Student: A histidine stands out on this target, set between an arginine and a serine in a positively charged loop. The target is a DUF2188 domain-containing protein from Microbacterium: MNITWKQADHDVYVATRDGEYAGFVAVDGASHVLHDRHSRRLGSYPSLSAARSALESFGAPASASAHRPRRSARSRRRPSTARSR

The starting binder is an antibody Fv: VH: DVQLQESGPSLVKPSQTLSLTCSVTGDSVTKGIWSWIRKFPGNRLEYMGYVNYVGIPEYNPSLKSRISITRDTSKNQYYLDLNSVTTEDTATYYCANTLKGYWGQGTLVTVSA VL: DIVLTQSPATLSVTPGNSVSLSCRASQSVSDQLHWYQQKSHESPRLLIKYASESVSGIPSRFRGRGRGTRFRLSINSVETEDFGMYFCQQSYGIPYTFGGGTKLEIK

Folding the sequences together gives this model.
């Protein structure tokens, strides 16, 4: 699963996942507030990097964690252990 | 201080398109999630949809075949178009940024022959 | 659609007493539940967002709690300006939905 980011405004970054709108981050001072494609607030983060990593975690398939160049999410899921972060 | 004001017709005939404008002052329509919500007789509220920070809308699926929400950032306005109206679309229509707590005064739209 | 069921439909209270209003979701909405007040001839007013977060300008006697499917709005020591309709709204499932409302009226 590929997430790409584009800056849509000086304080807004938009995510697409596999070519589809996946959400955005709105920056207010030091706060980076992550929203999904349905505008649900997923969390507030101290950096864009942290918010980006969090979106990758929310989007990860439960079984896809064995090994990865990016992205995960959560716990009783089937881990594929080889994957970081 | 932020103000939202709805404008448009108060009477629309069945089968026509209902078109409303929300004029926003004190904040930018590019900064937030800007919604249309309607209240039917009998106090039932319906979330119709919104346009987001980058101009991408999301609609109530029950309306998706006939609703359009757009914005004009140069005028700082956003719009509702609802096609093929019936008397069941009679309601008070609000523009709102609900999580910032901003609401327009509401405008009653009656659909009647 | 996620159905929000508010109870009671009407709540009569003497000013100075405390009340609790209920909102139950037909499936989990996590913390994505918000409370509004609407007085006669006024637009809705946001009271509580994300189940329990305070809103600037709203008196501290309004408090929210809950997560998942069960939510409550408490009003400690109701004042005469508090009478009107109260709605819960979820922003988790599509479409976003409102509850049917609770009318708070003077006893």
């Amino acid at each position: 699963m590929n997430i790409t980011w584009k800056q849509a405004d000086h304080d807004v970054y938009v995510a697409t996942r596999d070519g589809e709108y996946a959400g955005f981050v709105a920056v207010d001072g030091a706060s980076h507030v992550l929203h999904d494609r349905h505008s649900r607030r997923l969390g507030s983060y101290p950096s864009l990097s942290a918010a980006r990593s969090a979106l990758e975690s929310f989007g990860a398939p439960a079984s896809a964690s064995a090994h990865r160049p990016r992205r995960s999410a959560r716990s009783r899921r089937r881990p594929s252990t080889a994957r970081s972060r | 201080d932020v103000q939202l004001q709805e404008s448009g017709p108060s009477l629309v005939k069945p089968s026509q398109t209902l078109s409303l404008t929300c004029s926003v002052t004190g904040d930018s329509v590019t900064k937030g999630i800007w919604s249309w919500i309607r209240k039917f007789p009998g106090n039932r509220l319906e979330y119709m949809g919104y346009v987001n920070y980058v101009g991408i809308p999301e609609y109530n699926p029950s309306l998706k075949s006939r609703i359009s929400i757009t914005r004009d950032t140069s005028k700082n306005q956003y719009y509702l178009d609802l096609n093929s109206v019936t008397t069941e679309d009679t309601a008070t229509y609000y523009c709102a940024n609900t999580l910032k707590g901003y609401w327009g005064q509401g405008t009653l739209v009656t659909v009647s022959a | 659609d996620i159905v929000l069921t508010q109870s009671p439909a009407t709540l009569s209270v003497t000013p100075g007493n405390s009340v609790s209003l209920s909102c139950r979701a037909s499936q989990s909405v996590s913390d994505q539940l918000h409370w509004y007040q609407q007085k006669s001839h006024e637009s809705p007013r946001l009271l509580i967002k994300y189940a329990s977060e305070s809103v600037s300008g709203i008196p501290s006697r309004f408090r929210g709690r809950g997560r998942g499917t069960r939510f409550r709005l408490s009003i400690n020591s109701v004042e005469t300006e508090d009478f009107g309709m109260y709605f819960c709204q979820q922003s988790y499932g599509i479409p976003y939905t409102f509850g049917g409302g609770t009318k708070l009226e003077i006893k």

Tutor: That is target His38. Every structure and every effect on binding here is computed, not measured. HC and LC mark the antibody's heavy and light chains, each numbered sequentially; unmarked residues are the target's.

Student: The first step puts asparagine in place of HC Lys31, methionine in place of HC Val54, glutamine in place of HC Glu58 and aspartate in place of LC Tyr92. The originals touch Asp9 and Asp11, Val14, His38, and Arg40, respectively.

Tutor: The set is predicted to be damaging, so the start remains the running best. No reliable pose emerges, though losing the lysine's salt bridges may contribute.

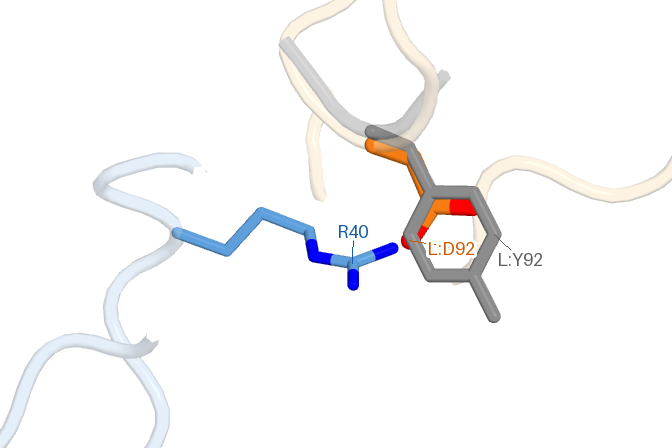
Aspartate in place of LC Tyr92, overlaid on the earlier pose near Arg40, with the old side chain gray, the new orange and target residues blue. In every panel, a dashed line is a polar contact in that particular model; the text counts only contacts that most of the models share.

Student: Next come phenylalanine in place of HC Tyr50, tyrosine in place of HC Glu58, phenylalanine in place of LC Gln32 and leucine in place of LC Ile94. The originals all contact the His38 to Arg41 loop.

Tutor: These are predicted to be severely damaging and are dropped. The pose is uncertain, but phenylalanine side chains cannot supply the hydrogen bonds this loop was receiving.

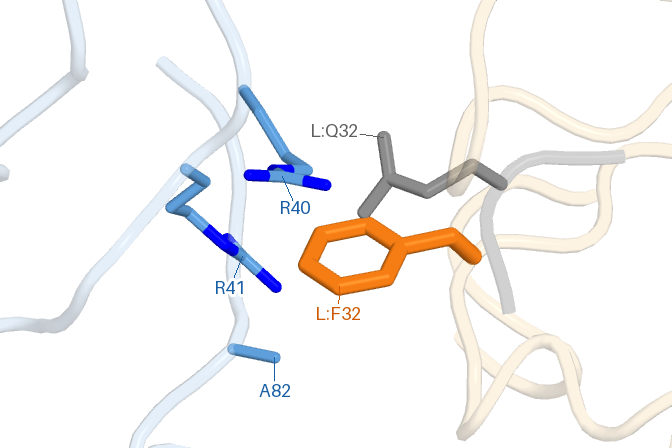
Phenylalanine in place of LC Gln32, with Arg40, Arg41 and Ala82.

Student: What about proline in place of HC Tyr53, which rests on Val12, Phe24 and Ala26?

Tutor: It is predicted to be advantageous and becomes the running best. Proline keeps Val12 and Phe24, while a shifted pose brings HC Ile33 against Phe24 and Ser39. Its compact ring probably lets the antibody settle against these hydrophobic strands.

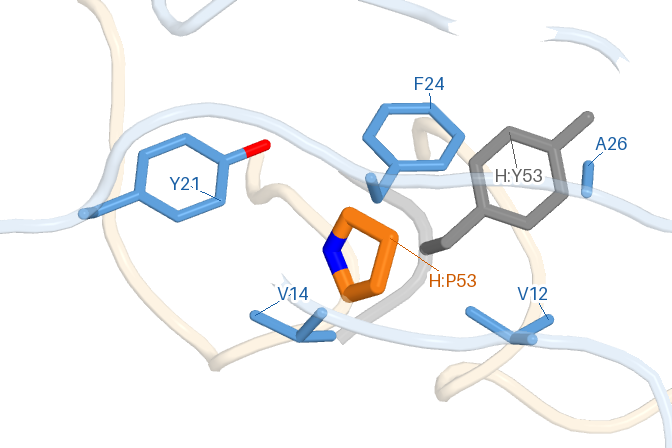
Proline in place of HC Tyr53, with Val12, Phe24 and Ala26.

Student: And arginine in place of HC Tyr50, which hydrogen-bonds to His38 and Ser39, with aspartate in place of HC Asn52, which lies against Tyr21?

Tutor: The pair is predicted to be very damaging and is discarded. No dependable pose results; arginine may be unwelcome beside an already positive loop.

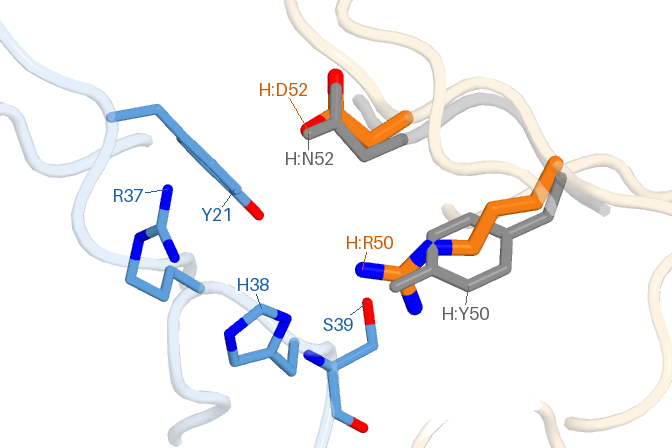
Arginine in place of HC Tyr50 and aspartate in place of HC Asn52, overlaid on the earlier pose near Tyr21, His38 and Ser39.

Student: Now phenylalanine in place of HC Pro53 and aspartate in place of HC Val54, both on the strands, plus aspartate in place of LC Gly93, without steady contact, and arginine in place of LC Tyr96, which bonds to the His38 backbone.

Tutor: This combination is predicted to be badly damaging, so it goes. HC Asp54 forms a salt bridge with Lys6, but the pose moves and LC Arg96 only grazes His38. Bulk and charge on the hydrophobic patch may be responsible.

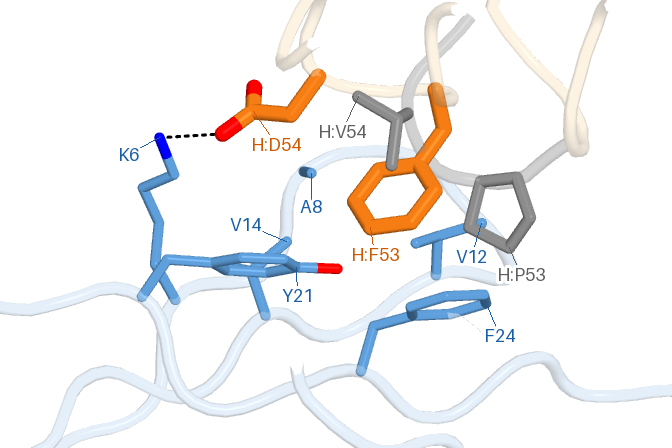
Phenylalanine in place of HC Pro53 and aspartate in place of HC Val54, with Lys6, Val12, Val14 and Phe24.

Student: Consider leucine in place of HC Asn52, beside Tyr21, with aspartate in place of LC Tyr50, glutamine in place of LC Glu53 and lysine in place of LC Tyr92. Those LC residues hold Arg40 and Arg41.

Tutor: The running best stays, as this is predicted to be heavily damaging. Without a trustworthy pose, I can only suspect the removal of aromatic packing and a salt bridge around the arginines.

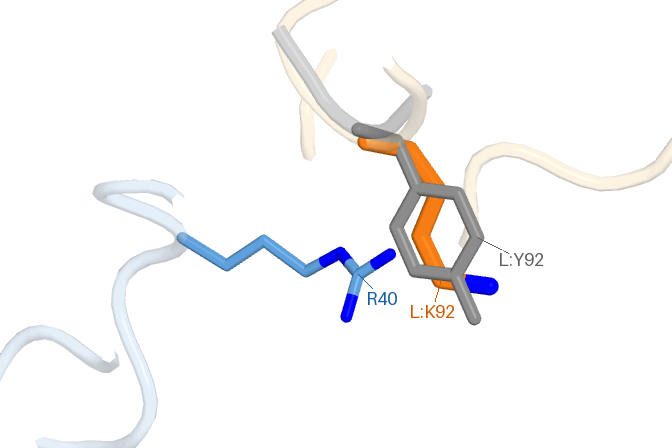
Lysine in place of LC Tyr92, overlaid on the earlier pose near Arg40.

Student: How about arginine in place of HC Lys100, which has no steady contact, and lysine in place of LC Tyr96, the His38 backbone's partner?

Tutor: Together they are predicted to be advantageous, and both are kept. The contacts do not explain it: the arginine finds no steady partner here, and the lysine just brushes His38.

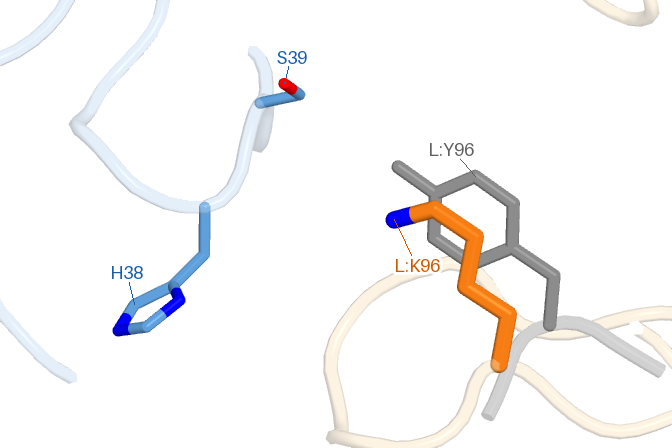
Lysine in place of LC Tyr96, with His38 and Ser39.

Student: Isoleucine in place of HC Val54, which sits on Val14 and Tyr21?

Tutor: That is predicted to be tolerated, with no gain, so valine stays. The similar branched side chain meets the same partners.

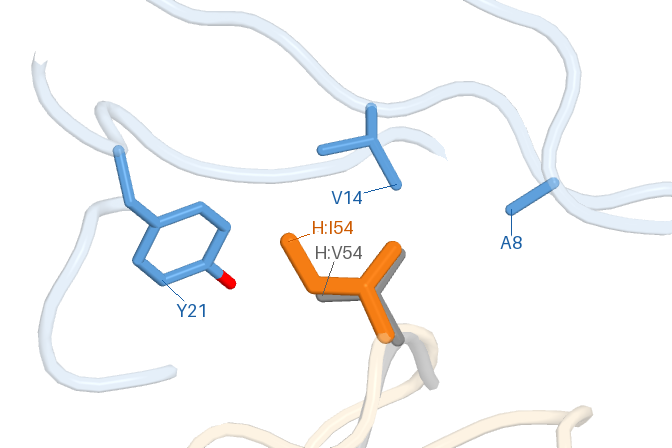
Isoleucine in place of HC Val54, with Ala8, Val14 and Tyr21.

Student: Threonine in place of LC Ile94, which leans on His38?

Tutor: This too is predicted to be tolerated, and is not adopted. Threonine hardly reaches His38, suggesting that this packing contributes little.

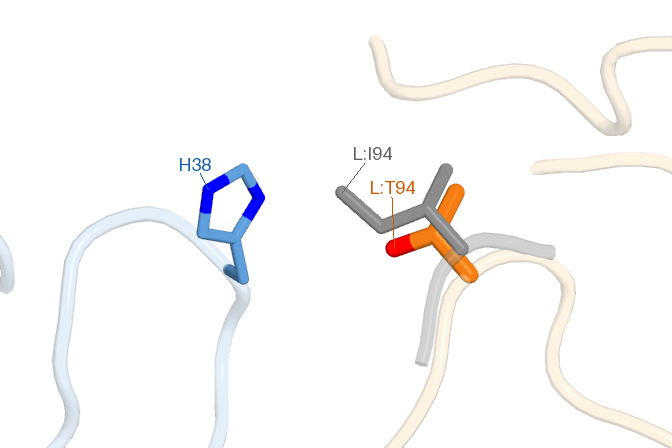
Threonine in place of LC Ile94, with His38.

Student: Suppose isoleucine in place of HC Val54 comes with aspartate in place of LC Ser91, which skims Arg40.

Tutor: The pair is predicted to be tolerated, leaving the running best unchanged. Isoleucine keeps Val14 and Tyr21, and aspartate forms no salt bridge, so its charge seems unused.

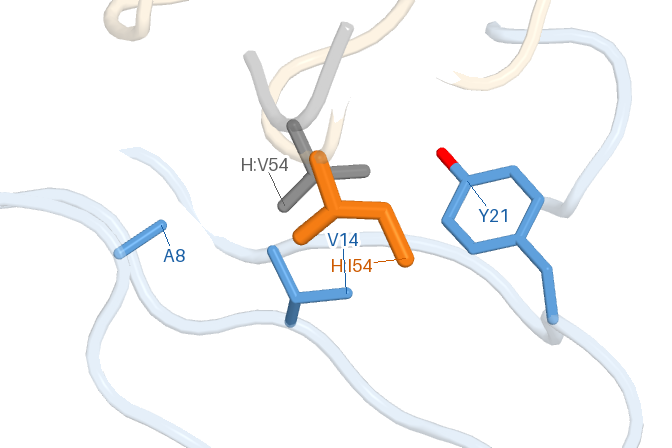
Isoleucine in place of HC Val54, near Ala8, Val14 and Tyr21.

Student: Next are glutamine in place of HC Gly32 and glutamate in place of LC Ser30, neither in steady contact, with glutamate in place of HC Ile56, on Tyr21, and proline in place of LC Ile94, on His38.

Tutor: All four carry forward, since the set is predicted to be advantageous. HC Gln32 reaches Ala26, proline packs against His38, and LC Lys96 now bonds to the His38 backbone, though HC Glu56 nearly leaves Tyr21. The added contacts may help, but no single change can claim credit.

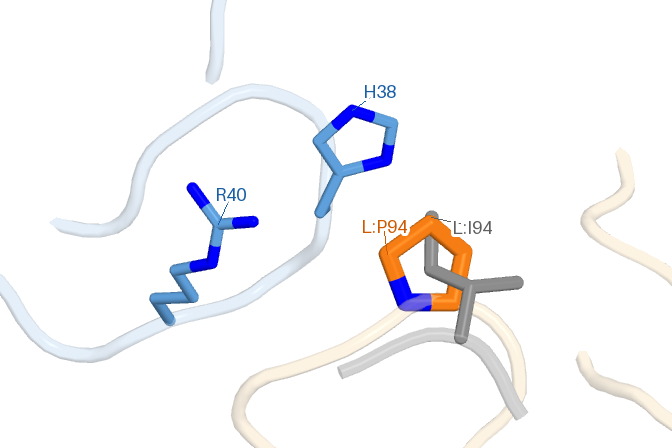
Proline in place of LC Ile94, with His38 and Arg40.

Student: On this background, what of isoleucine in place of HC Val54, still on Val14 and Tyr21?

Tutor: Again it is predicted to be tolerated and is not kept. Its contacts match valine's.

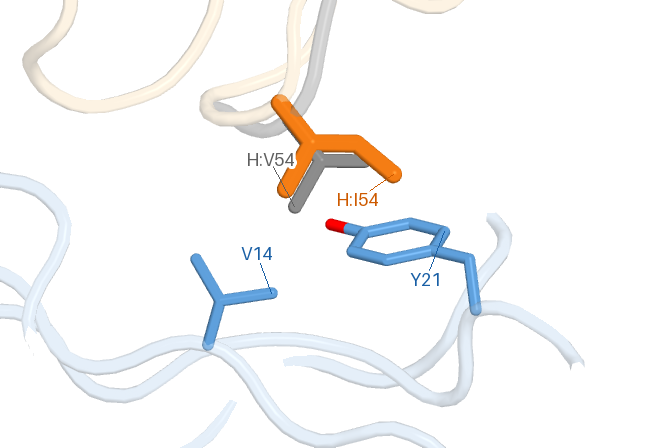
Isoleucine in place of HC Val54, with Val14 and Tyr21.

Student: Then tyrosine in place of that same HC Val54, with leucine in place of HC Trp34, which has no steady target contact?

Tutor: They are predicted to be advantageous and give a new running best. Tyrosine adds Thr16 to Val14 and Tyr21. As the pose shifts, HC Leu99 meets Phe24 and contacts around Asp9 and Asp11 rearrange. Broader packing could help, as could an indirect effect of HC Leu34.

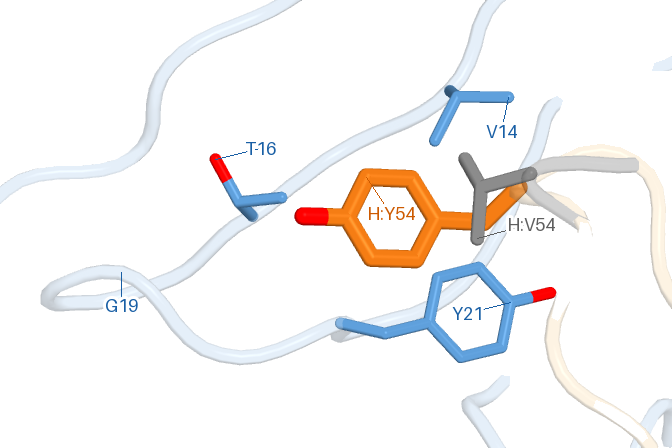
Tyrosine in place of HC Val54, with Val14, Thr16 and Tyr21.

Student: Now arginine in place of HC Pro53, on Val12 and Phe24, with asparagine in place of LC Ser91, phenylalanine in place of LC Tyr92 and aspartate in place of LC Lys96. These LC positions lie along His38 to Arg40.

Tutor: This is predicted to be strongly damaging and is set aside. Phenylalanine retains Arg40, but the pose moves, and both LC position 96 and HC Tyr50 lose their bonds to the His38 backbone. That loss plausibly matters.

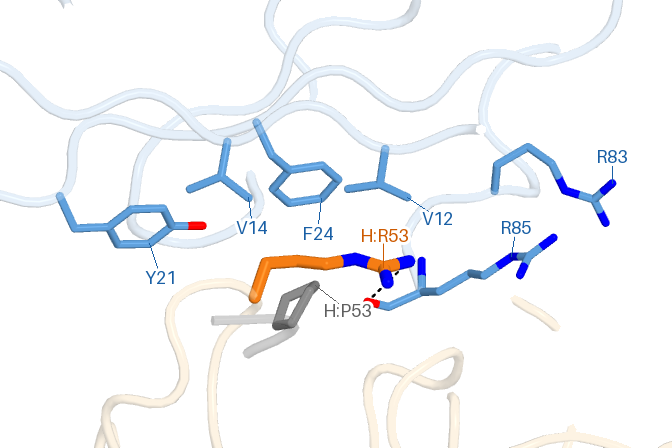
Arginine in place of HC Pro53, with Val12, Phe24 and Arg85, the old binder overlaid on the new pose.

Student: What about tyrosine in place of HC Thr30, against Asp11, and glutamine in place of LC Asp31, salt-bridged to Arg41?

Tutor: The changes are predicted to be tolerated, without being retained. The salt bridge disappears, perhaps offset by the tyrosine's backbone bond to Asp9.

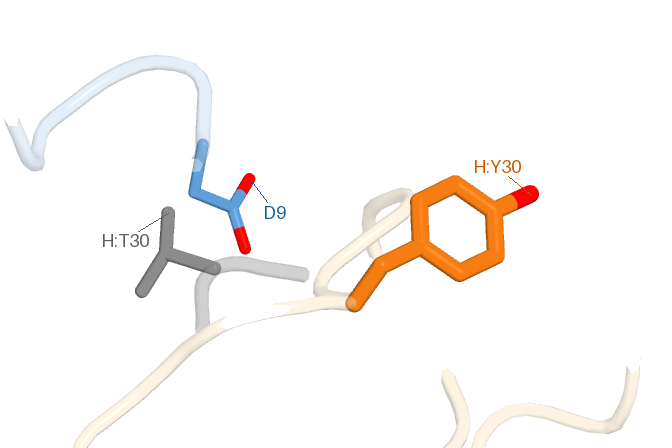
Tyrosine in place of HC Thr30, with Asp9, the old binder overlaid on the new pose.

Student: Glutamine in place of HC Tyr54, which covers Val14, Thr16 and Tyr21?

Tutor: Tyrosine stays, though glutamine is predicted to be tolerated. Thr16 is lost, while a shift brings new hydrogen bonds to Asp9. An aromatic ring apparently is not essential here.

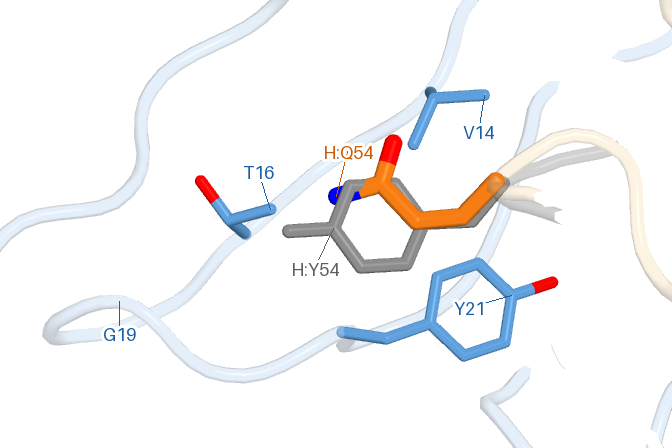
Glutamine in place of HC Tyr54, with Val14, Thr16 and Tyr21.

Student: And leucine in place of HC Pro53, on Val12 and Phe24, with asparagine in place of LC Tyr50, against Arg41?

Tutor: These are predicted to be seriously damaging and are dropped. Asparagine still touches Arg41, but leucine trades Val12 for Val14, and the shifted pose puts HC Asp27 near Asp9. Repulsion between those acids may contribute.

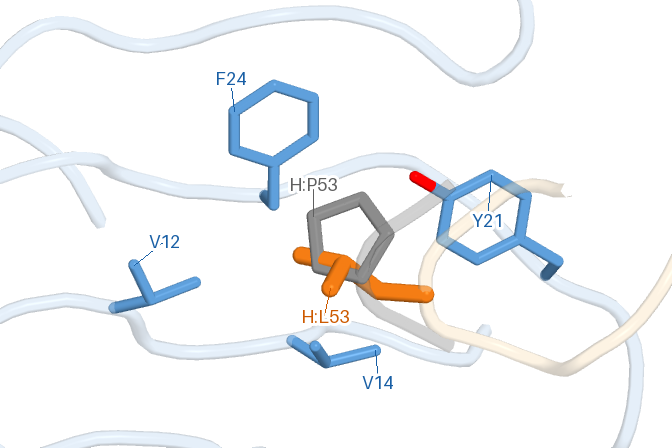
Leucine in place of HC Pro53, with Val12, Val14 and Phe24.

Student: Which design is best overall?

Tutor: The one from the step introducing HC Leu34 and HC Tyr54, predicted to be far better than the start: VH: DVQLQESGPSLVKPSQTLSLTCSVTGDSVTKQILSWIRKFPGNRLEYMGYVNPYGEPEYNPSLKSRISITRDTSKNQYYLDLNSVTTEDTATYYCANTLRGYWGQGTLVTVSA VL: DIVLTQSPATLSVTPGNSVSLSCRASQSVEDQLHWYQQKSHESPRLLIKYASESVSGIPSRFRGRGRGTRFRLSINSVETEDFGMYFCQQSYGPPKTFGGGTKLEIK

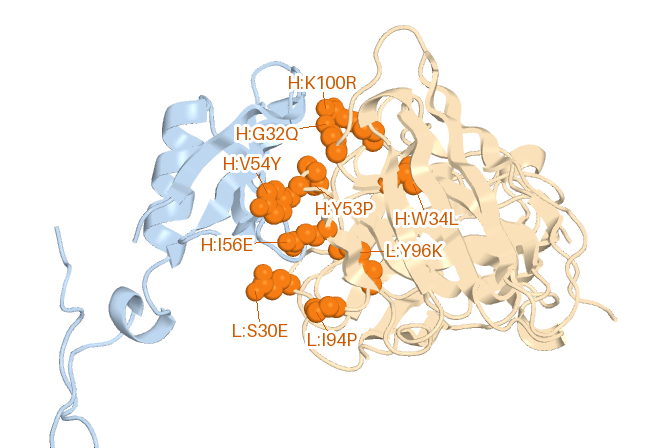
The final complex, target pale blue and binder pale orange, with side chains differing from the start as orange spheres.

Student: So what does this target want?

Tutor: The predictions favor compact proline at HC 53 against Val12 and Phe24, flanked by hydrophobic HC Ile33 and HC Leu99. HC 54 accepts several uncharged side chains over Val14 and Tyr21. The acidic residues take positive partners: in the final model, HC Lys31 pairs with Asp9, and HC Arg100 with Asp11 and Asp28.

Around His38, the models favor hydrogen bonding from HC Tyr50, HC Glu58 and LC Lys96. Arg40 and Arg41 suit tyrosines at LC 92 and LC 50, with LC Gln32 and acidic LC Glu53 alongside. Avoid larger residues at HC 53 and stripping the loop of its polar partners, remembering that those predicted setbacks all involve several changes at once.